Mutating a nanobody against a DUF2185 domain-containing protein

The target is a DUF2185 domain-containing protein from a Xanthomonadales bacterium: MSSKPFRLQPEQLRPIVVGYGGGIATDRIMKDGARIGYCYREHPDSAVDSGWRFFAGDESQAYVDDPTHLAYYDLNTIANYDPDIVTVIESGVGEAFERDASGQWVAIKD

The starting binder is a nanobody, numbered sequentially along its chain: QVQLVESGGGLVQAGGSLRLSCAASGSFIRFKTMGWYRQAPGKQREVVATSTSSGVTYYADSVKGRFTISRDNDKNTVDLQMNNLKPEDTADYYCRATQRIGPYNVKEYWGQGTQVTVSS

Folding the sequences together gives this model.
């Protein structure tokens, strides 16, 4: 079995950020249980893409270079794994954020 | 996995034009910045032009008005149109692309280079 199961079943997903399109998240978040530690918004790839990209923050470059460790998800799905993204999701293209020592999102220069 | 492949270099007379192309492959995540750098014999490598994925461009003063960078995010290519070439443009030209995958984890990738020689 080459991939881990998701931590949440579809029935467990609740509406948190409905209608915001999709974003990319790594398997460190979606399958391994890590909190999101870094995110940024870039120009969307398509009409359904929000442009948001989410990382746990501990991924090696080799991990990220393997495309099987990343996928597009509805932003609502990602928010069910880490609801605190609601505090940054309205930010514009070009913005980036990291968590500080207390776990709060802090804007950073990317 | 990530590879940058340059093409389009060669020998050209002063006043001529060349178009360099760089194709990137092997990444699921879009590159933040792609661009062109050059290194002449005995000189330090220097930036020529860069483009962000949103289309923000930078040009070195020595090439402004003569060189134009263009980027295609769908094809993961960055091209450099070089017009009115001068002997001082002679150099190895390198494609560079960057990604940020964490607040302190920026990765850069380089191509193998393509030689541009401008004869007088």
């Amino acid at each position: 079995m080459s991939s881990k199961p998701f931590r949440l079943q579809p029935e467990q997903l609740r509406p948190i950020v409905v209608g915001y399109g999709g974003g990319i998240a790594t398997d460190r978040i979606m399958k391994d249980g890590a909190r999101i530690g870094y995110c940024y918004r870039e120009h969307p790839d398509s009409a359904v893409d929000s442009g948001w990209r989410f990382f746990a923050g501990d991924e090696s470059q080799a991990y990220v270079d393997d495309p099987t460790h990343l996928a597009y998800y509805d932003l609502n799905t990602i928010a069910n794994y880490d609801p605190d993204i609601v505090t940054v999701i309205e930010s514009g293209v070009g913005e980036a954020f990291e968590r500080d020592a207390s776990g709060q999102w802090v804007a950073i220069k990317d | 996995q990530v590879q940058l492949v340059e093409s389009g270099g060669g020998l050209v007379q002063a006043g001529g034009s060349l178009r360099l192309s760089c194709a990137a492959s092997g990444s699921f995540i879009r590159f933040k910045t792609m661009g062109w750098y050059r290194q002449a014999p005995g000189k330090q490598r220097e930036v020529v032009a860069t483009s962000t994925s949103s289309g923000v461009t930078y040009y070195a003063d020595s090439v402004k008005g003569r060189f134009t960078i263009s980027r295609d995010n769908d094809k993961n290519t960055v091209d450099l149109q070089m017009n009115n070439l001068k002997p001082e443009d002679t150099a190895d030209y390198y494609c560079r692309a960057t990604q940020r995958i964490g607040p302190y984890n920026v990765k850069e990738y380089w191509g193998q280079g393509t030689q541009v020689t401008v004869s007088s």

Every structure and binding outcome here comes from prediction, and none has been measured.

Step 1. V56R puts a long, positive side chain in the binder's CDR2. The starting design, our first baseline, has no reliable placement on the target, so Val56 has no known partners. Is the variant a weaker or stronger binder? Result: Apparently neither, by prediction. The placement remains uncertain, and the baseline stands.

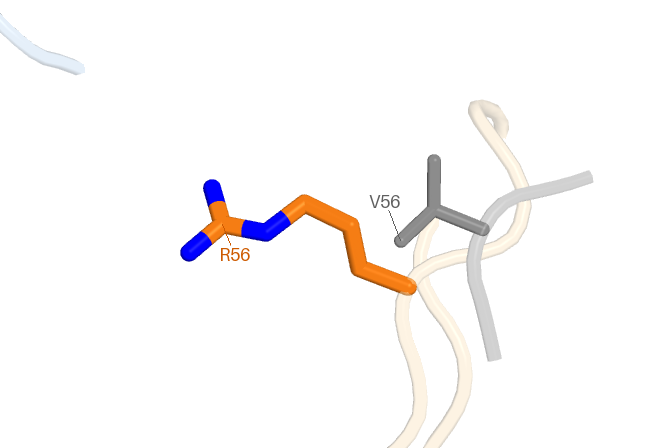
V56R, with the old side chain gray and the new one orange; target residues, blue in these close-ups, are too distant to be drawn. Dashes in these pictures mark polar contacts in a single prediction; only those that persist from model to model count as bonds in the text.

Step 2. F28S trades an aromatic ring in CDR1 for a small, polar group. The contacts of Phe28 cannot yet be assigned. Could this boost affinity? Result: No, it is predicted to reduce binding. The variant has no dependable placement either, so contacts cannot explain the decline, though losing hydrophobic surface may matter.

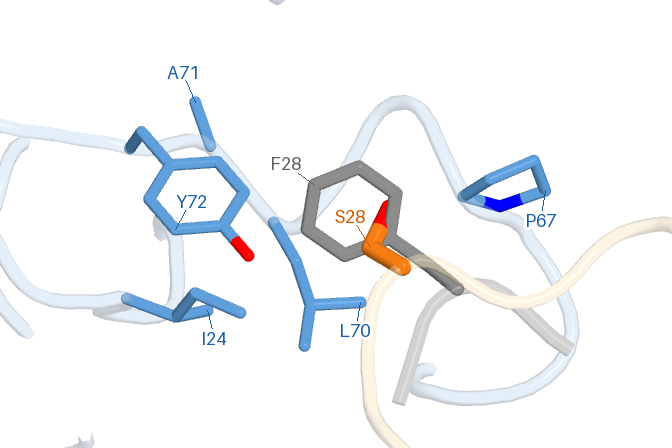
F28S with target residues Ile24, Pro67, Leu70, Ala71 and Tyr72.

Step 3. Y104K replaces a CDR3 tyrosine, whose partners are also unknown, with lysine. Is it a help, a hindrance or neither? Result: A predicted help, and Y104K enters the baseline. The binder now settles into a recognizable position, although Lys104 makes no consistent contact with the target. Contacts leave the gain unexplained, but added positive charge may suit this acidic surface.

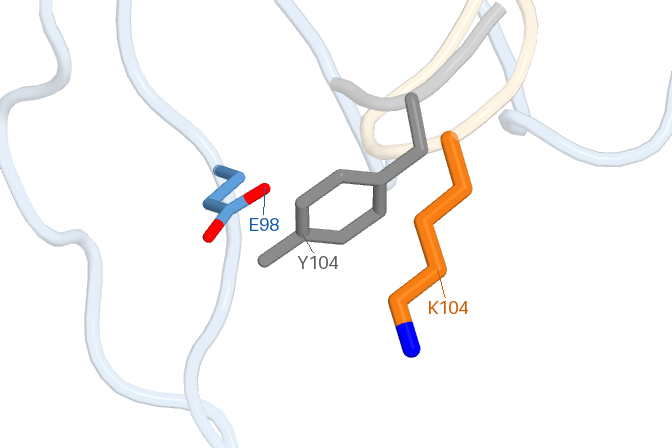
Y104K with target residue Glu98.

Step 4. R30Y alters CDR1. Arg30 rests against the target's Glu42 and His43, forms salt bridges with Glu42 and Asp45, and hydrogen-bonds to the His43 backbone, while lying near the target's like-charged Arg53. Would tyrosine hold on more firmly? Result: No, far less firmly in the prediction. The binder loses its reliable placement, probably because a neutral ring cannot pair with the acidic loop.

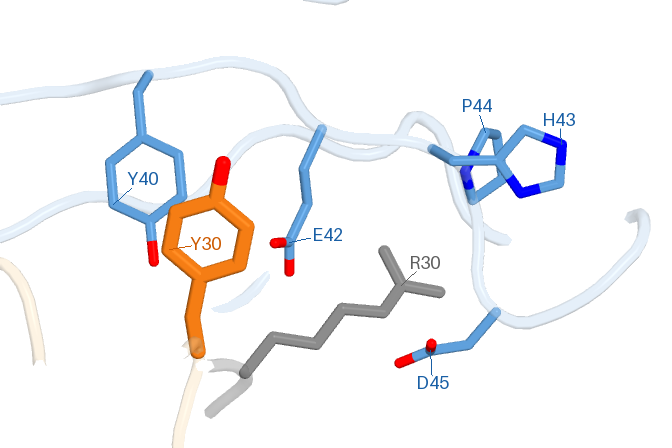
R30Y, laid onto the earlier design's pose, with target residues Tyr40, Glu42, His43, Pro44 and Asp45.

Step 5. R30Q offers a flexible, polar, uncharged side chain in place of the arginine that bridges to the target's Glu42 and Asp45. Can this variant out-bind the baseline? Result: No, it is predicted to fall short. The placement again becomes uncertain, suggesting that hydrogen-bonding ability is no substitute for positive charge. Arg30 stays.

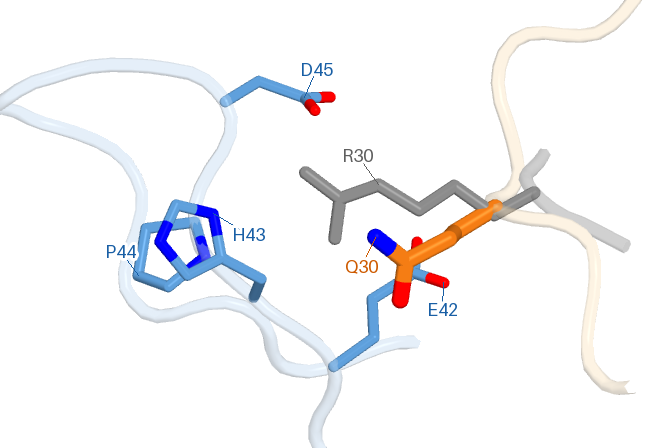
R30Q with target residues Glu42, His43, Pro44 and Asp45.

Step 6. K107H changes a CDR3 lysine that lies against the target's Gln61 and forms a salt bridge with Asp65. Is the variant a weaker or stronger partner? Result: Stronger, the prediction suggests, and K107H joins the baseline. His107 gives up the salt bridge but fits against Ser60 and Gln61 and hydrogen-bonds to the Gln61 backbone. The binder's Asn105 gains a hydrogen bond to the target's Gly57 backbone, the binder's Glu108 backbone bonds to Gln61, and Arg30 no longer sits close to the target's Arg53. The compact ring seems to seat CDR3 better.

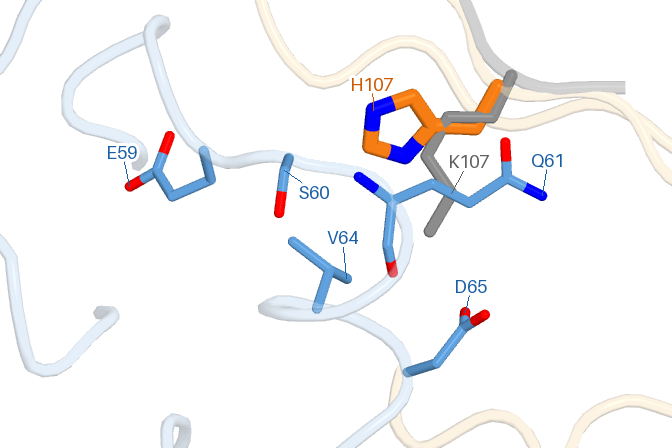
K107H with target residues Glu59, Ser60, Gln61, Val64 and Asp65.

Step 7. N105L puts a hydrophobic side chain of similar size in CDR3, where Asn105 hydrogen-bonds to the backbone of the target's Gly57 and Glu59. Could this boost affinity? Result: No, computed binding weakens. Leu105 only grazes those residues. Its side chain cannot donate hydrogen bonds, which this exposed stretch of target backbone appears to need.

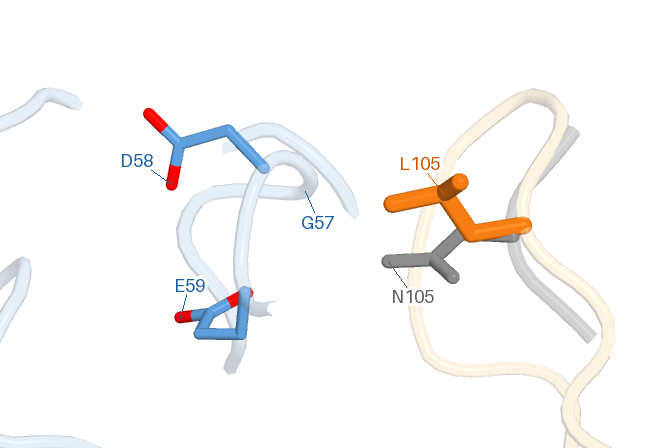
N105L with target residues Gly57, Asp58 and Glu59.

Step 8. F28L keeps this CDR1 position hydrophobic but removes its ring. Phe28 now lies across the target's Ile24, Pro67, Leu70, Ala71 and Tyr72. What is the verdict: help, hindrance or neither? Result: A predicted hindrance. Leu28 retains only Ile24 and Leu70. The binder's Ile29 picks up Leu70, but its Arg30 loses the salt bridge to Glu42. Leucine is probably too small to cover the patch.

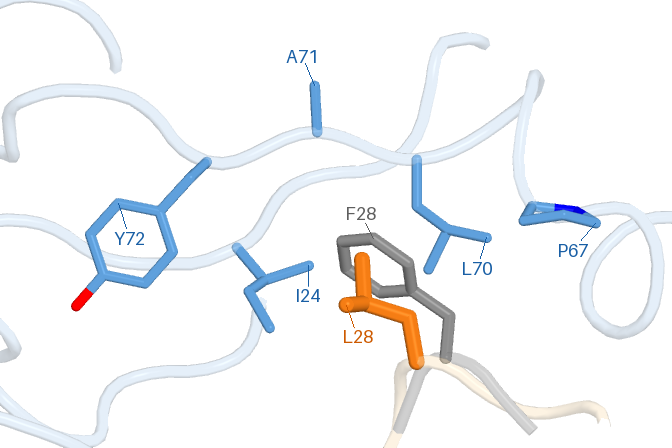
F28L with target residues Ile24, Pro67, Leu70, Ala71 and Tyr72.

Step 9. K32L removes a charge from CDR1, where Lys32 just brushes the target's Tyr40 and Asp110. Would leucine give a firmer hold? Result: No, the modelled hold is looser. Leu32 finds no lasting partner, and the binder shifts. Its Phe28 leaves the target's Ile24, Leu70 and Ala71, its Phe31 moves onto Ile24 and Pro67, and its Arg30 backbone bonds to Tyr72. Despite its light contact, the lysine may help orient the binder.

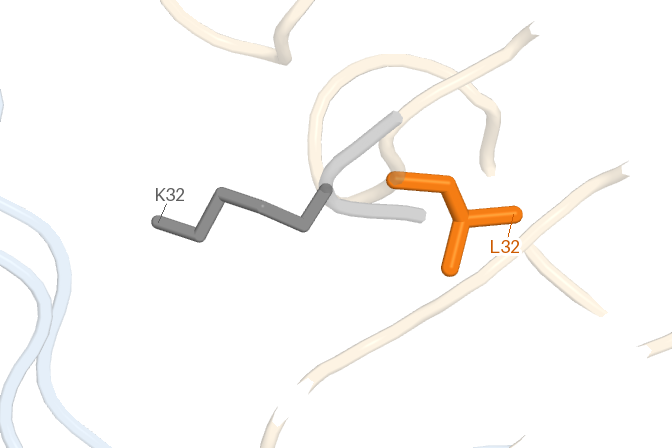
K32L, with the old binder laid onto the new pose and no target residue close enough to be drawn.

Step 10. I101V shortens a CDR3 side chain by a carbon. Ile101 touches the target's Phe55, Glu59 and Val64. Can the variant out-bind the baseline? Result: Yes, it is predicted to, and I101V is carried forward. Val101 keeps only Phe55, so the contacts do not account for the gain. Perhaps less bulk lets the surrounding loop fit more comfortably.

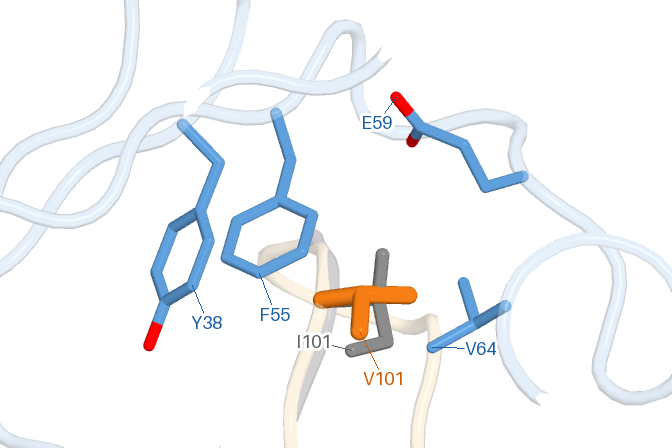
I101V with target residues Tyr38, Phe55, Glu59 and Val64.

Step 11. P103R replaces a rigid CDR3 proline that sits against the target's Tyr38 and Glu98. Does arginine make a weaker or stronger partner? Result: Apparently neither, as modelled, so Pro103 stays. Arg103 keeps contact with Glu98 and forms a salt bridge to it, but leaves Tyr38. The gain and loss may cancel, or this position may contribute little.

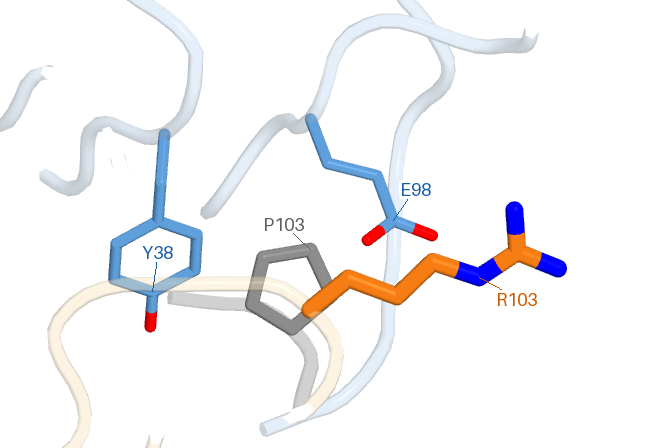
P103R with target residues Tyr38 and Glu98.

Step 12. S54R lengthens a CDR2 residue that has no regular contact with the target. Could the extra reach boost affinity? Result: No, predicted binding stays level, and Ser54 remains. Arg54 touches the target's Gly94 and hydrogen-bonds to its backbone, while the binder's Lys32 gains a bond to the Asp110 backbone. These peripheral contacts seem to be worth little.

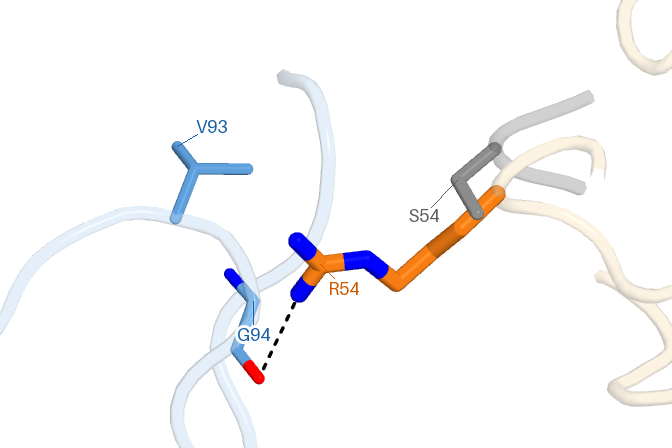
S54R with target residues Val93 and Gly94.

Step 13. R30Q returns, now on the baseline carrying I101V + Y104K + K107H. Arg30 touches the target's Glu42, forms salt bridges with Glu42 and Asp45, and bonds to the His43 backbone. Is glutamine a help, a hindrance or neither this time? Result: A large predicted hindrance. Gln30 preserves the Glu42 contact and the His43 bond but loses the salt bridges, which points to charge as the essential feature. The binder's Phe28 also loses the target's Pro67, and its Ile29 loses Val64.

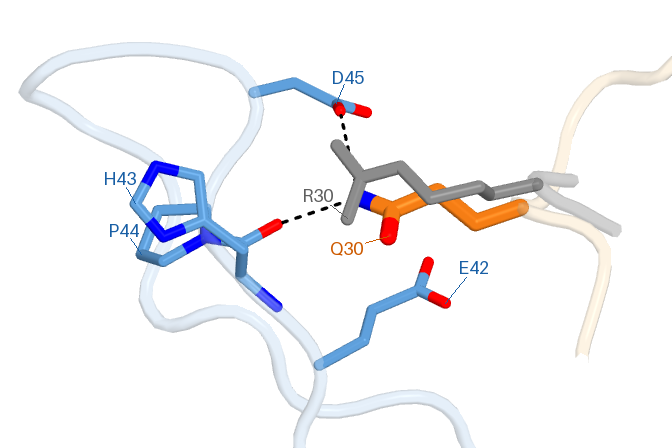
R30Q with target residues Glu42, His43, Pro44 and Asp45.

Step 14. H107Q exchanges the CDR3 ring for a flexible amide. In this baseline, His107 nestles against the target's Ser60, Gln61 and Val64 and hydrogen-bonds to the backbone of Glu59 and Gln61. Would glutamine grip more firmly? Result: No, the computed grip is much weaker. Gln107 merely touches Gln61. The binder's Val101 takes over the contact with Val64 as its Ile29 loses it, and the bonds from Asn105 to the target's Gly57 and from Glu108 to Gln61 disappear. The ring probably organizes its neighbors.

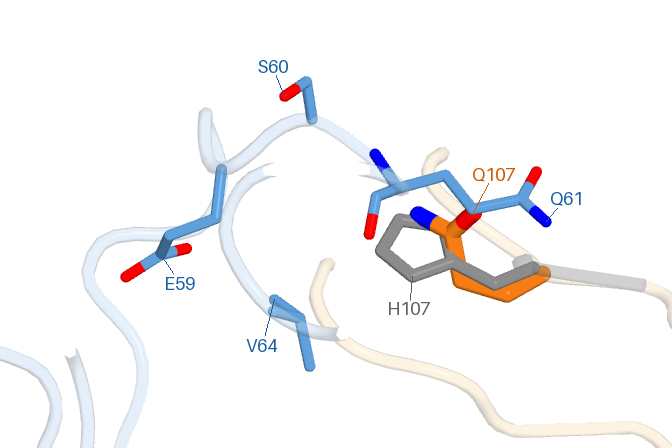
H107Q with target residues Glu59, Ser60, Gln61 and Val64.

Step 15. F28E introduces a negative charge where the binder's Phe28 covers the target's Ile24, Pro67, Leu70, Ala71 and Tyr72. Can this variant out-bind the baseline? Result: No, it falls far short in the prediction. Glu28 touches only Pro67, and the binder's Ile29 loses Val64. Together with the serine and leucine results, this suggests that the patch needs a broad, nonpolar side chain.

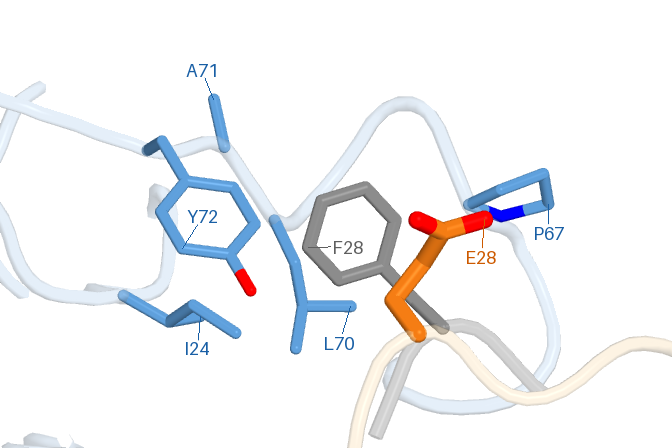
F28E with target residues Ile24, Pro67, Leu70, Ala71 and Tyr72.

Step 16. V56R is tried again, now that the binder has a defined position in which Val56 of CDR2 makes no stable target contact. Is the variant weaker or stronger? Result: Apparently neither, in predicted binding, and Val56 stays. Arg56 only skims the target's Asp110, probably too loosely for the opposite charges to pay off.

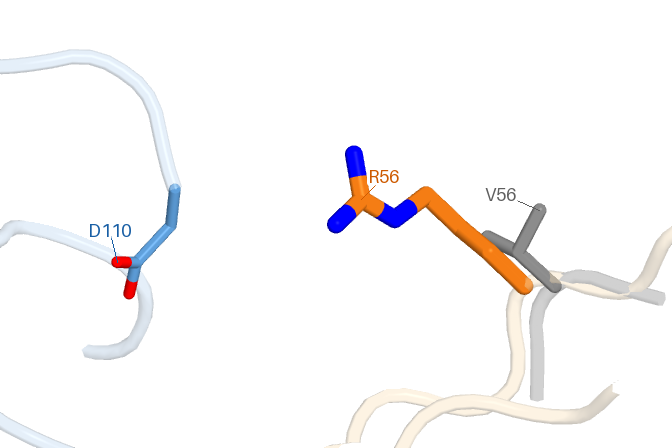
V56R with target residue Asp110.

Step 17. H107S puts a small hydroxyl side chain where the binder's His107 engages the target from Glu59 to Gln61 and at Val64. Could this boost affinity? Result: No, predicted binding drops sharply. Ser107 touches and hydrogen-bonds to Gln61. The binder's Gln99 gains a bond to Gln61, and its Val101 and Pro103 reach Val64 and Gly57, respectively. However, its Asn105 loses the bond to Gly57, its Glu108 loses the bond to Gln61, and its Tyr109 lifts off Gln61. As with glutamine, polarity alone seems unable to replace the ring.

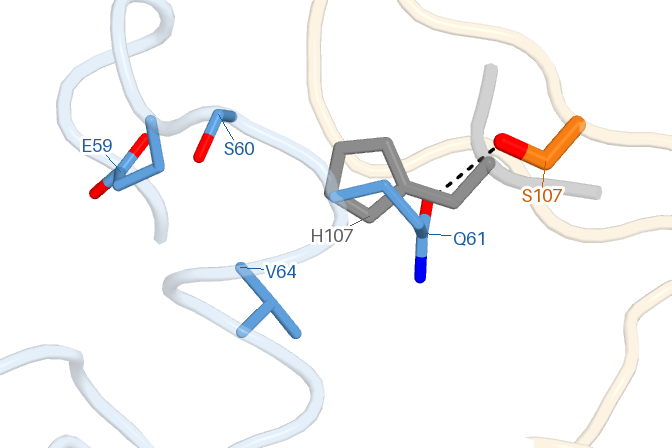
H107S with target residues Glu59, Ser60, Gln61 and Val64.

Step 18. P103G strips away the CDR3 proline ring that meets the target's Tyr38 and Glu98 and frees the backbone. Is it a help, a hindrance or neither? Result: Neither, really, according to the prediction, so the baseline stands. Gly103 hardly reaches either residue. Since arginine also changes little, this position appears tolerant.

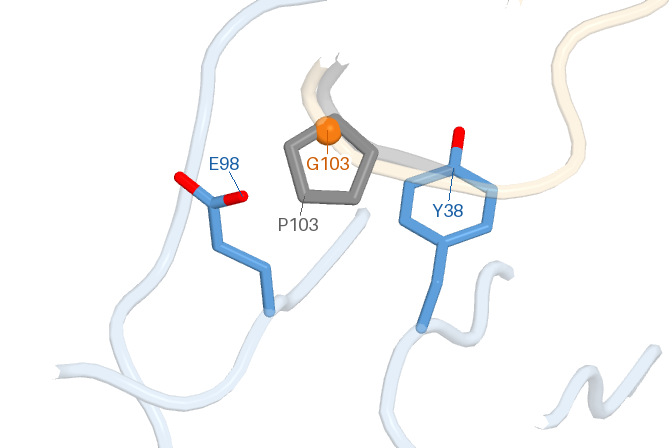
P103G with target residues Tyr38 and Glu98.

Step 19. I29V trims a CDR1 side chain that rests on the target's Ile24, Phe55 and Val64. Would valine hold the target more firmly? Result: No, less firmly, as computed. Val29 retains only Ile24, apparently too short to span the hydrophobic surface. The same substitution that is favored at binder position 101 is disfavored here.

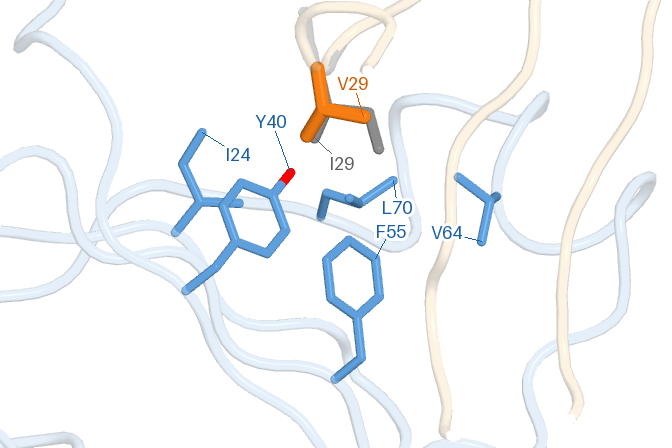
I29V with target residues Ile24, Tyr40, Phe55, Val64 and Leu70.

The best design overall carries I101V + Y104K + K107H. It is predicted to bind far better than the start, with moderate confidence in its interface: QVQLVESGGGLVQAGGSLRLSCAASGSFIRFKTMGWYRQAPGKQREVVATSTSSGVTYYADSVKGRFTISRDNDKNTVDLQMNNLKPEDTADYYCRATQRVGPKNVHEYWGQGTQVTVSS

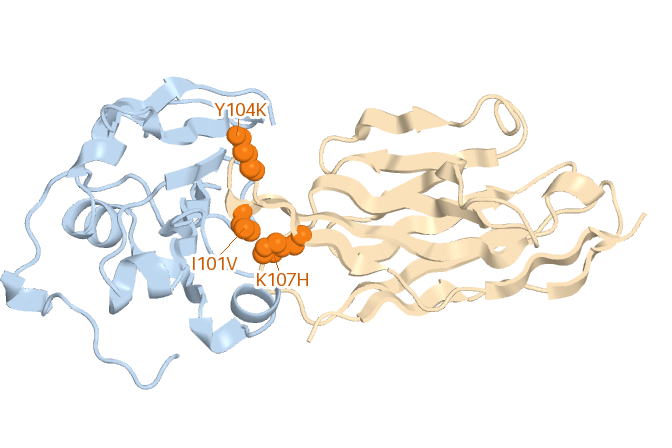
The final complex, with the target pale blue, the binder pale orange and the side chains that differ from the start as orange spheres.

What does this target want from a binder? In CDR1, the predictions favor a broad aromatic residue, Phe28, over the target's patch around Ile24 and Leu70, with a full-length Ile29 reaching Phe55 and Val64. They favor the positive charge of Arg30 against the target's Glu42 and Asp45, and Lys32 near Asp110.

In CDR3, they favor the His107 ring and the Asn105 amide, which hydrogen-bond to the target's backbone between Gly57 and Gln61. A compact Val101 against the target's Phe55 and a lysine at 104 are also preferred, though their contacts do not show why. The binder's Arg100 meets the target's Tyr38 and Asp110, its Glu108 backbone meets Gln61, and its Tyr109 meets Gln61 and Asp65, but these positions are untested.

The predictions disfavor smaller or polar side chains at binder position 28, a shorter one at 29, neutral ones at 30, leucine at 32 or 105, and lysine, glutamine or serine in place of His107. Arginine at 54, 56 or 103 brings no predicted gain, even where it adds a hydrogen bond or salt bridge.